Interviewer: The target is ethanolamine utilization protein EutA from Eubacteriales: MEYLLSAGIDIGTTTTHLVISRIGIAVERGWGTVPKAEIKEKTILYQSPIYFTPLADGQIDLPQVQTIIHLELEKAGTTPDRI

The starting antibody Fv, numbered sequentially along its heavy chain (HC) and light chain (LC), is: VH: QVQLQQSGADLVRPGASVKLSCTASGFNSDFFIMHWVKQRPEQGLEWIGRIDFFDGYTKYAPKFQDKATLTADTSSNTAYLQLSSLTSEDTAVYYCGRAWSISSWGQGTTLTVSS VL: DIVMTQSQKLMSTSVGDRVSITCKASQIIGIYVAWYQQKPGQSPKPLIYLASYRNTGVPDRFTGSGSGTDFTLTINNVQSDDLADYFCLQVSSLPYTFGAGTKLELK

Computed backbone of the complex, before any changes:
């Protein structure tokens, strides 16, 4: 069983939310040509508060969304390059 | 809140190795970044490197790549800084720090290298 | 390596004053700067992260500003408890690097 750190960023027109999960992956021996990696476990490690999605001129304000994500990464105790 | 407790002061001889510890508490995460920082009066603060408790992944400042080894024990939330081939230049206070911008700091461990 | 320059090594002030401590990066680093306060015999105390966000428990008389290469820590209504060393840290690129510090003392 190998574990990966996965970040889910839900950026909607109204709300923005960050979830960080541990994903357990097992490689199954196939009867086919290629071994398959399958998700066996998913554990939520961190959930941010739900934010109103920043908007500029009716469009998602990506710099402000990035700031929100980086603020929450600080609180989670990790860095952008590790997720 | 997050607390970082470091091992006590140490006095060692040149040429030896030492292993300093930092135990983290006050949070619920199985993953986090721990940094180590060296402080000397004349040299200021120097970032040594960091370790990710999730998988043990490390990064070092080039200056410390051949001096320092970072390890972690996730079961005890303890990070270790091993310093090898000690010289008088290694006499310093060593801090651990947690999170991207180092938002929590240990109390520091004074290391003295003297013959 | 990115050099973080604090051009003033020592600043003298009086209780009630406003003080601005500067830090300049040798290249563009966005907002990826933190500020710390350190008193003799103590570990650094985090003040500001991401250039302008206060850490928990930091009084709002401490404000951070700047982006790109020029960053400022401003202390309004200086108190005697604010007399300490102040230094910046860039967290944009490895290796992370600290400024040399600015000592704030009472006139």
């Amino acid at each position: 069983m190998e574990y990966l750190l996965s970040a889910g960023i839900d950026i909607g027109t109204t709300t923005t939310h960050l979830v960080i999960s541990r994903i357990g992956i097992a490689v199954e021996r196939g009867w086919g040509t290629v071994p398959k990696a399958e998700i066996k476990e998913k554990t939520i490690l961190y959930q941010s508060p739900i934010y109103f999605t920043p908007l500029a001129d009716g469009q998602i304000d990506l710099p402000q969304v990035q700031t929100i994500i980086h603020l929450e990464l600080e609180k989670a105790g990790t860095t952008p390059d590790r997720i | 809140q997050v607390q970082l407790q470091q091992s006590g002061a140490d006095l060692v001889r040149p040429g030896a190795s030492v292993k300093l510890s930092c135990t983290a508490s006050g949070f619920n995460s199985d993953f986090f970044i721990m940094h180590w920082v060296k402080q000397r009066p004349e040299q200021g603060l120097e970032w040594i490197g960091r370790i990710d408790f999730f998988d043990g992944y490390t990064k070092y400042a080039p200056k410390f790549q051949d001096k320092a080894t970072l390890t972690a024990d996730t079961s005890s939330n303890t990070a270790y800084l091993q310093l090898s081939s000690l010289t008088s230049e290694d006499t310093a206070v060593y801090y651990c720090g947690r999170a991207w911008s180092i938002s929590s700091w240990g109390q520091g461990t004074t290391l003295t290298v003297s013959s | 390596d990115i050099v973080m320059t604090q051009s003033q090594k020592l600043m003298s002030t009086s209780v009630g004053d406003r003080v601005s401590i500067t830090c300049k990066a040798s290249q563009i680093i966005g907002i990826y700067v933190a500020w710390y306060q350190q008193k003799p015999g103590q570990s650094p105390k985090p003040l500001i992260y991401l250039a302008s966000y206060r850490n928990t428990g930091v009084p709002d008389r401490f404000t951070g500003s700047g982006s790109g290469t020029d960053f400022t820590l401003t202390i309004n209504n200086v108190q005697s408890d604010d007399l300490a060393d102040y230094f910046c840290l860039q967290v944009s690129s490895l290796p992370y690097t600290f400024g040399a510090g600015t000592k704030l003392e009472l006139k």

Designer: Every structure and outcome here is a computed prediction, not a measurement.

Interviewer: Is the mutant with HC I33Y and HC D52N a weaker or stronger partner for the target?

Designer: Far weaker, the prediction says. In the starting design, HC I33 in CDR-H1 rests against target T78 and forms a backbone-to-backbone hydrogen bond with target G77, while HC D52 in CDR-H2 makes a salt bridge with target R82. The mutant has no reliable pose, so crowding by tyrosine and the loss of a negative charge are only possible causes.

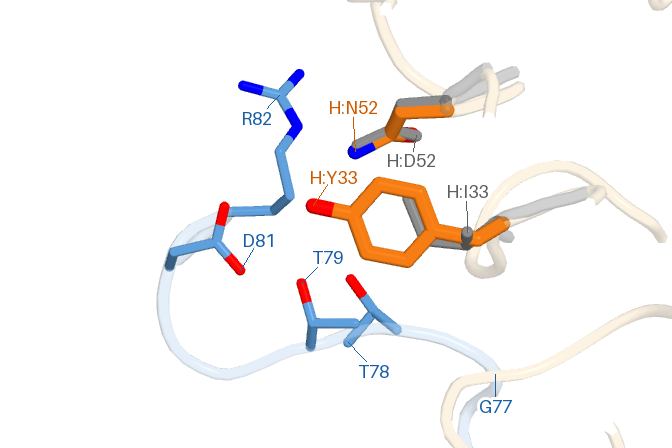
HC I33Y and HC D52N are laid onto the earlier pose near target G77, T78 and R82, with old side chains gray, new ones orange and target residues blue. The close-ups each come from a single predicted structure, whose polar contacts are dashed; the discussion ignores those that don't recur across predictions.

Interviewer: Are HC F32N and HC F54M likely to make the binder stickier?

Designer: No, it is predicted to be less sticky. HC F32 lies against target G77, and HC F54 covers target Y3, L4, L5 and R22. The new side chains cannot be placed with confidence, but a small amide and a flexible methionine may be poor substitutes for flat, nonpolar rings.

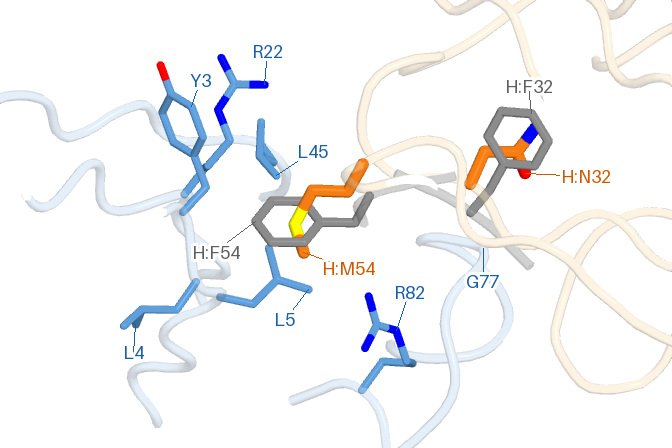
HC F32N and HC F54M are shown with target Y3, L4, L5, R22 and G77.

Interviewer: Does the mutant with HC D55Q and HC Y57Q gain or lose affinity?

Designer: It is expected to lose affinity. Both original CDR-H2 residues hold target R82, the aspartate through a salt bridge and the tyrosine through packing. No dependable pose emerges, though glutamine offers neither the charge nor the aromatic face that suits an arginine.

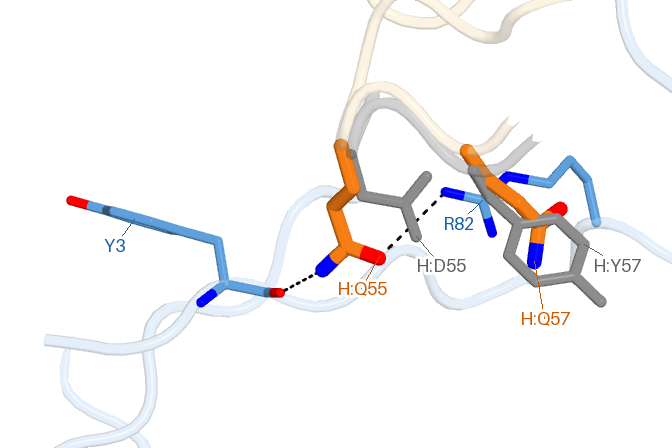
HC D55Q and HC Y57Q appear beside target Y3 and R82.

Interviewer: Are HC F32L and HC I33T good or bad news for binding?

Designer: Very bad news, as modelled. The original pair sits against the target loop at G77 and T78, and the mutant's position is uncertain. Threonine keeps isoleucine's branching but is smaller and polar, and leucine lacks the ring, so either replacement could spoil the fit.

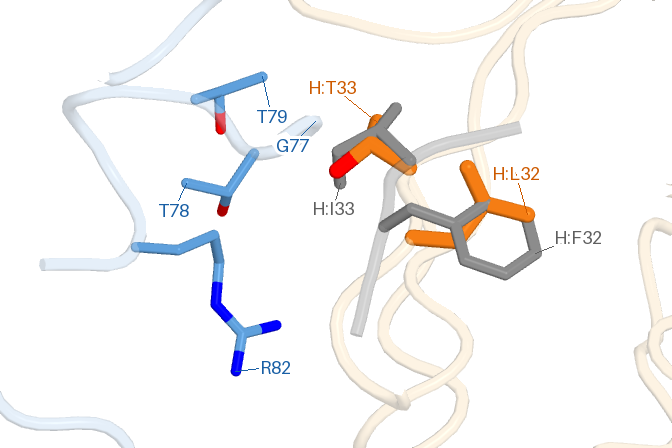
HC F32L and HC I33T are drawn with target G77, T78 and T79.

Interviewer: Do HC I33V and HC F54Y make a weaker or stronger partner?

Designer: A far weaker one is predicted, although both replacements are conservative. Valine removes a carbon from the side chain touching target T78, and tyrosine adds a hydroxyl to the ring beside target L4 and L5. The new contacts are unresolved, but at least one of these sites seems very selective.

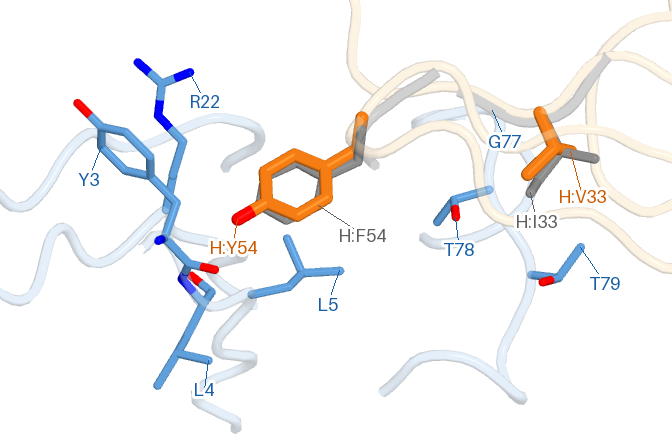
HC I33V and HC F54Y appear with target Y3, L4, L5, G77 and T78.

Interviewer: Would HC W100Y and LC Y32F make the binder stickier?

Designer: No, less sticky, by prediction. HC W100 in CDR-H3 spans target H70, T79 and P80, while LC Y32 in CDR-L1 touches that histidine and hydrogen-bonds to it. Without a trustworthy pose, I can only suggest that the smaller ring covers less surface, or that the missing LC hydroxyl matters.

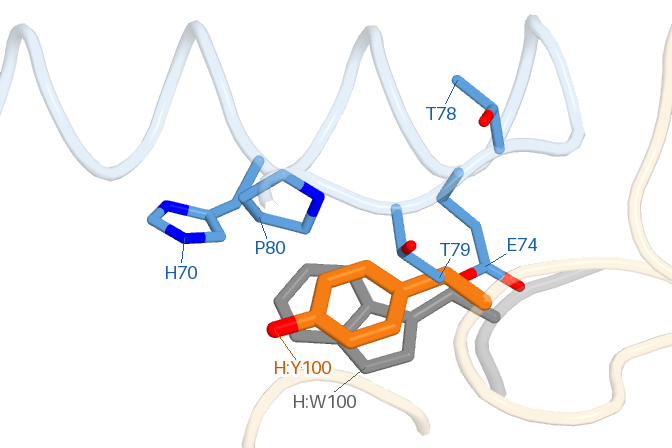
HC W100Y is shown among target H70, E74, T79 and P80.

Interviewer: Is affinity likely to rise or fall with HC F54P and HC D55Q?

Designer: It is computed to fall sharply. These replacements remove the ring on the target's Y3 to L5 strand and a charge facing target R82. Proline may also distort CDR-H2, although the mutant's placement is too uncertain to tell.

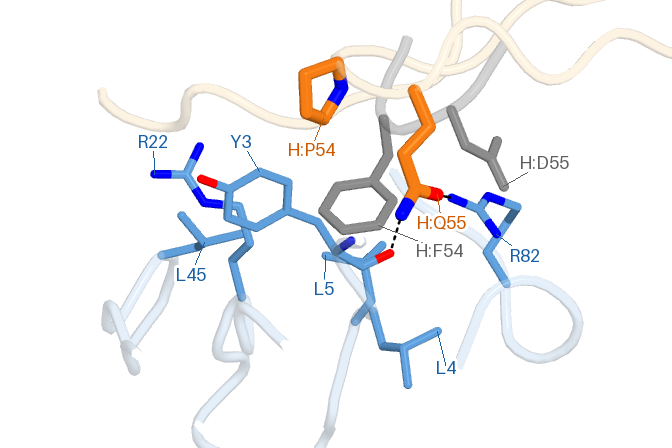
HC F54P and HC D55Q are drawn near target Y3, L4, L5, R22 and R82.

Interviewer: What news do HC R98W and LC Y49H bring for binding?

Designer: Neither good nor bad, as predicted. HC R98 only grazes target A76 and G77, whereas tryptophan settles against both. In the LC framework, histidine keeps the tyrosine's contact with target L71 but loses target E74, which gains a hydrogen bond from HC S103. Gains and losses may cancel, and the starting design remains the running best.

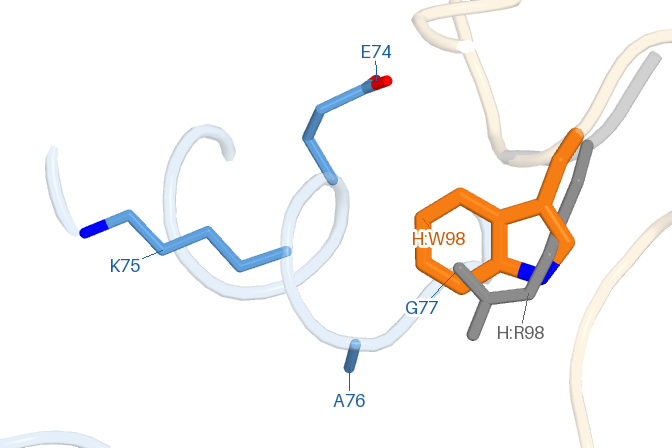
HC R98W appears beside target E74, K75, A76 and G77.

Interviewer: Is the mutant with LC I31Y and LC Y49F a weaker or stronger partner?

Designer: Stronger, in the prediction. LC I31 hardly reaches target T67, but tyrosine hydrogen-bonds to target T67 and H70 and leans on the histidine. LC F49 keeps the packing against target L71 and E74, and HC S103 gains a hydrogen bond to that glutamate. A longer side chain with a polar tip plausibly suits this helix face, though neither replacement is tested alone. Both enter the running best.

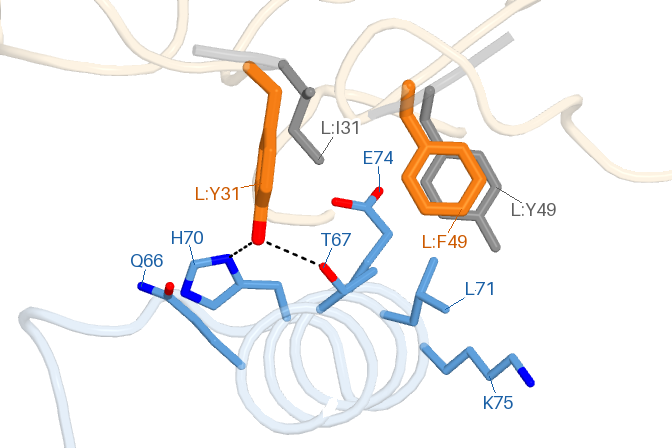
LC I31Y and LC Y49F are shown with target T67, H70, L71 and E74.

Interviewer: Are HC Y57E and HC W100L likely to make the binder stickier?

Designer: No, it is modelled as far less sticky. It gives up the aromatic side chains lying against target R82 and against target H70, T79 and P80. Glutamate could in principle pair with the arginine, but no credible pose shows this, and leucine may be too small to stand in for tryptophan.

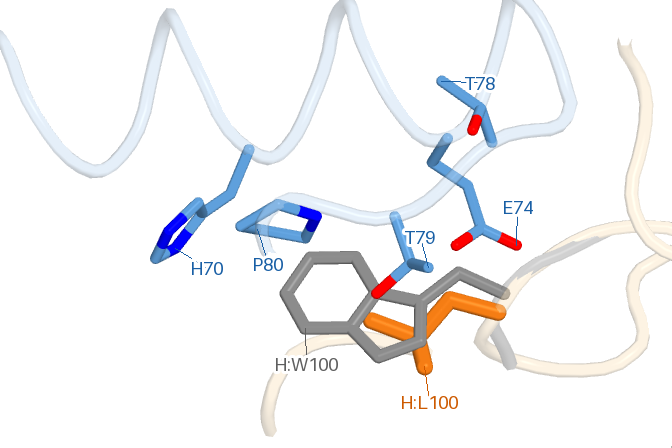
HC W100L is drawn with target H70, E74, T79 and P80.

Interviewer: Assess whether HC S101A with LC F49N gains or loses affinity.

Designer: A gain is expected, and this mutant becomes the running best. HC A101 loses serine's side-chain hydrogen bond to target E74 but keeps the backbone one. That glutamate gains backbone hydrogen bonds from HC W100 and HC S103, plus packing from HC A99. Meanwhile, LC N49 only brushes target L71 and E74, and LC Y31 and LC L50 lose contacts with target H70. Closer wrapping of the carboxylate by CDR-H3 may outweigh those losses, whichever replacement causes it.

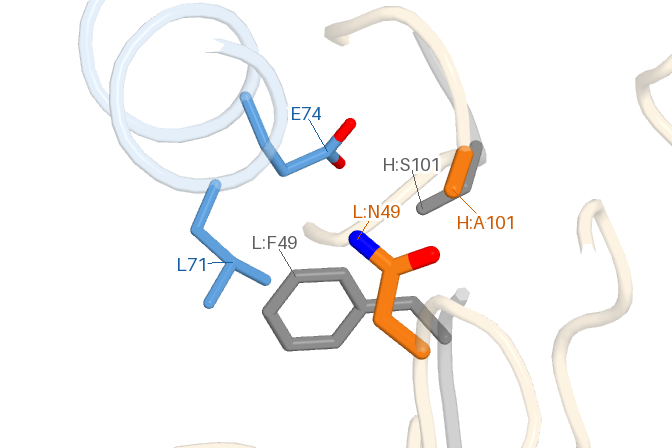
HC S101A and LC F49N appear with target L71 and E74.

Interviewer: Are HC A101S and HC S103T good or bad news for binding?

Designer: Bad news, as computed. The restored HC S101 regains its side-chain bond to target E74, but HC T103 scarcely meets that glutamate, which HC S103 holds through backbone and side chain. HC A99 loses its packing there too. New contacts from HC W100, LC Y31 and LC N49 apparently do not compensate; threonine's extra methyl may fit poorly in this loop.

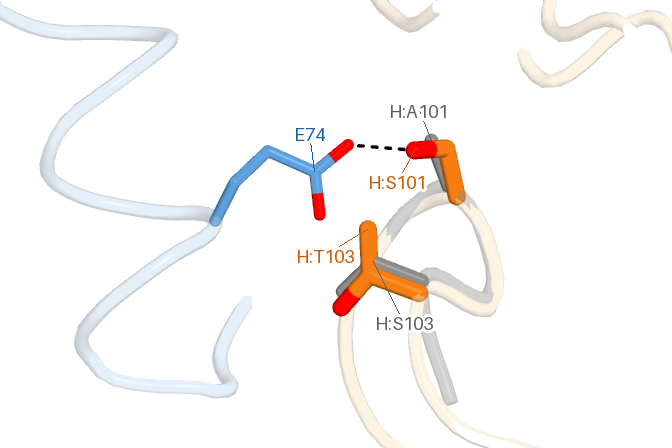
HC A101S and HC S103T are shown around target E74.

Interviewer: Do HC D30R and LC Y32R make a weaker or stronger partner?

Designer: Far weaker, the prediction suggests. In the running best, HC D30 forms a salt bridge with target R22, and LC Y32 hydrogen-bonds to target Q66 and rests on target H70. Neither new arginine finds a lasting contact, and LC Y31 loses hold of target T67, though HC I33 picks up target T79. Repulsion from target R22 could contribute, as could the missing ring.

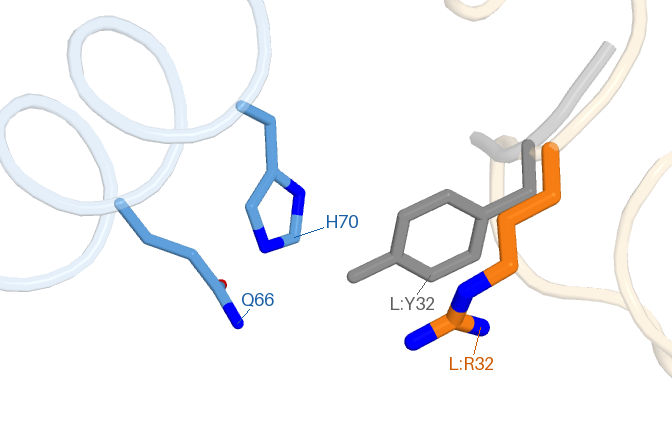
LC Y32R is drawn beside target Q66 and H70.

Interviewer: Would HC I102M and LC V91H make the binder stickier?

Designer: Yes, it is predicted to be stickier, and both replacements join the running best. HC I102 only skims target E74, while HC M102 gives it a backbone hydrogen bond, perhaps because an unbranched side chain lets the loop adjust. LC position 91 in CDR-L3 has no stable target contact before or after, so any effect is presumably indirect. LC Y31 and LC L50 regain contacts with target H70, while LC Y32 loses its bond to target Q66.

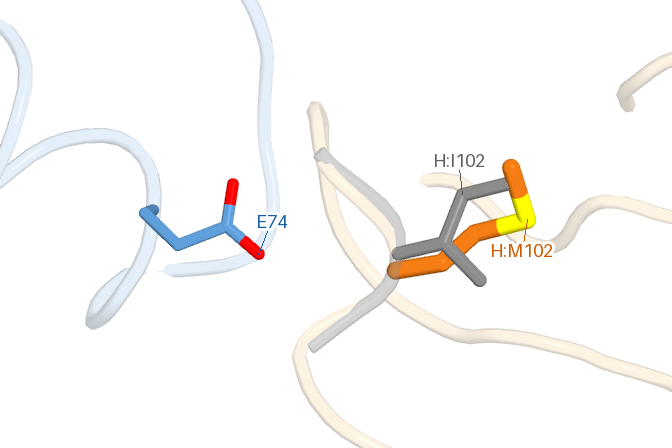
HC I102M appears next to target E74.

Interviewer: Does the mutant with HC R50W and HC S103N gain or lose affinity?

Designer: Likely neither; predicted affinity holds. HC R50W trades a salt bridge with target D81 for packing against target T79. HC N103 keeps serine's contacts with target E74 and adds a hydrogen bond to its backbone. Elsewhere, HC I33 shifts from target T78 to T79, and HC R98 loses a bond to the backbone of target A76. These exchanges seem to balance, and the running best is unchanged.

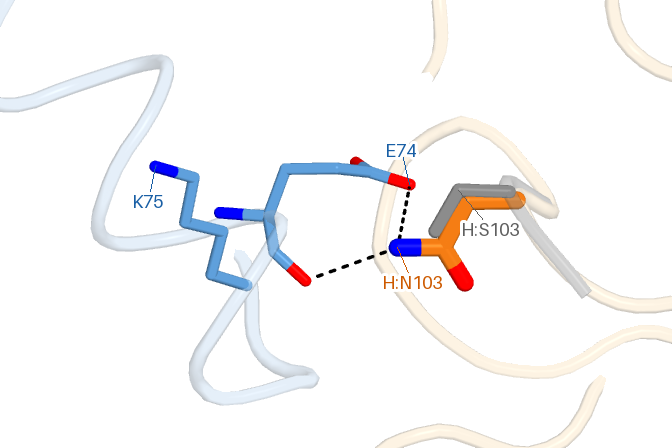
HC S103N is shown with target E74 and K75.

Interviewer: What news do HC D55E and HC R98L bring for binding?

Designer: Bad news, as modelled. HC E55 preserves the salt bridge with target R82. HC L98 loses arginine's hydrogen bond to the backbone of target A76 and only grazes target E74 and G77, although HC F27 gains packing along target K75 to G77. Leucine may supply neither arginine's bond nor the broad contact that tryptophan offers, but the longer acid could also matter.

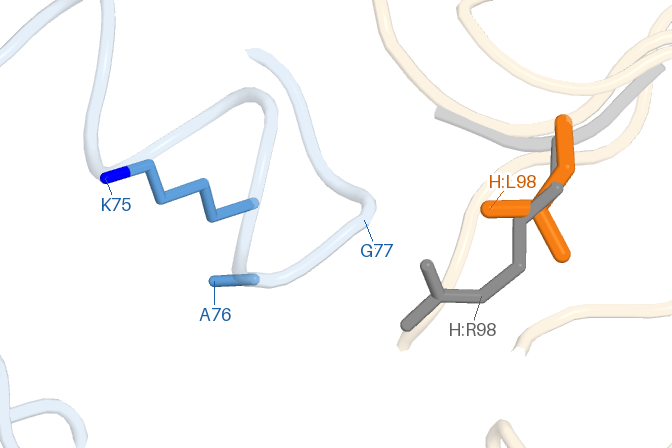
HC R98L is drawn near target K75, A76 and G77.

Interviewer: Which design is best overall?

Designer: The one carrying HC S101A, HC I102M, LC I31Y, LC Y49N (by way of phenylalanine) and LC V91H. It is predicted to bind far better than the start, with moderate confidence in its interface.

Its sequence is: VH: QVQLQQSGADLVRPGASVKLSCTASGFNSDFFIMHWVKQRPEQGLEWIGRIDFFDGYTKYAPKFQDKATLTADTSSNTAYLQLSSLTSEDTAVYYCGRAWAMSSWGQGTTLTVSS VL: DIVMTQSQKLMSTSVGDRVSITCKASQIIGYYVAWYQQKPGQSPKPLINLASYRNTGVPDRFTGSGSGTDFTLTINNVQSDDLADYFCLQHSSLPYTFGAGTKLELK

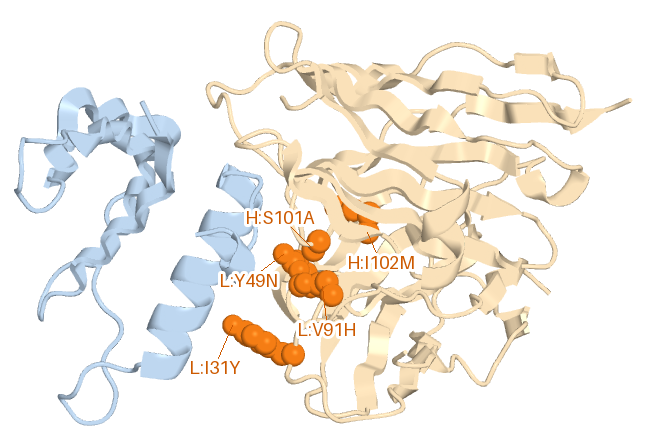
The whole final complex shows the target in pale blue and the binder in pale orange, with side chains that differ from the start as orange spheres.

Interviewer: What does this target want from a binder?

Designer: The predictions favor nonpolar rings on the target's strands: HC F54 over target Y3 to L5, and HC F31, which is never varied, against target L5, I20, L45 and Y46. They keep HC F32 and HC I33 on the target's G77 loop, the acids HC D52 and HC D55 with aromatic HC Y57 around target R82, and the broad HC W100 across target H70, T79 and P80.

The predicted gains center on the target helix. They favor a CDR-H3 whose backbone surrounds target E74, with alanine at HC 101, methionine at HC 102 and serine or perhaps asparagine at HC 103, along with a tyrosine at LC 31 reaching target T67 and H70. LC 49 need not be aromatic.

They argue against replacing HC I33 or HC F54 even conservatively, shrinking HC W100, neutralizing the acids around target R82, and placing threonine at HC 103, leucine at HC 98 or arginines at HC 30 and LC 32. Because every mutant pairs its replacements, each preference at a single position remains an inference.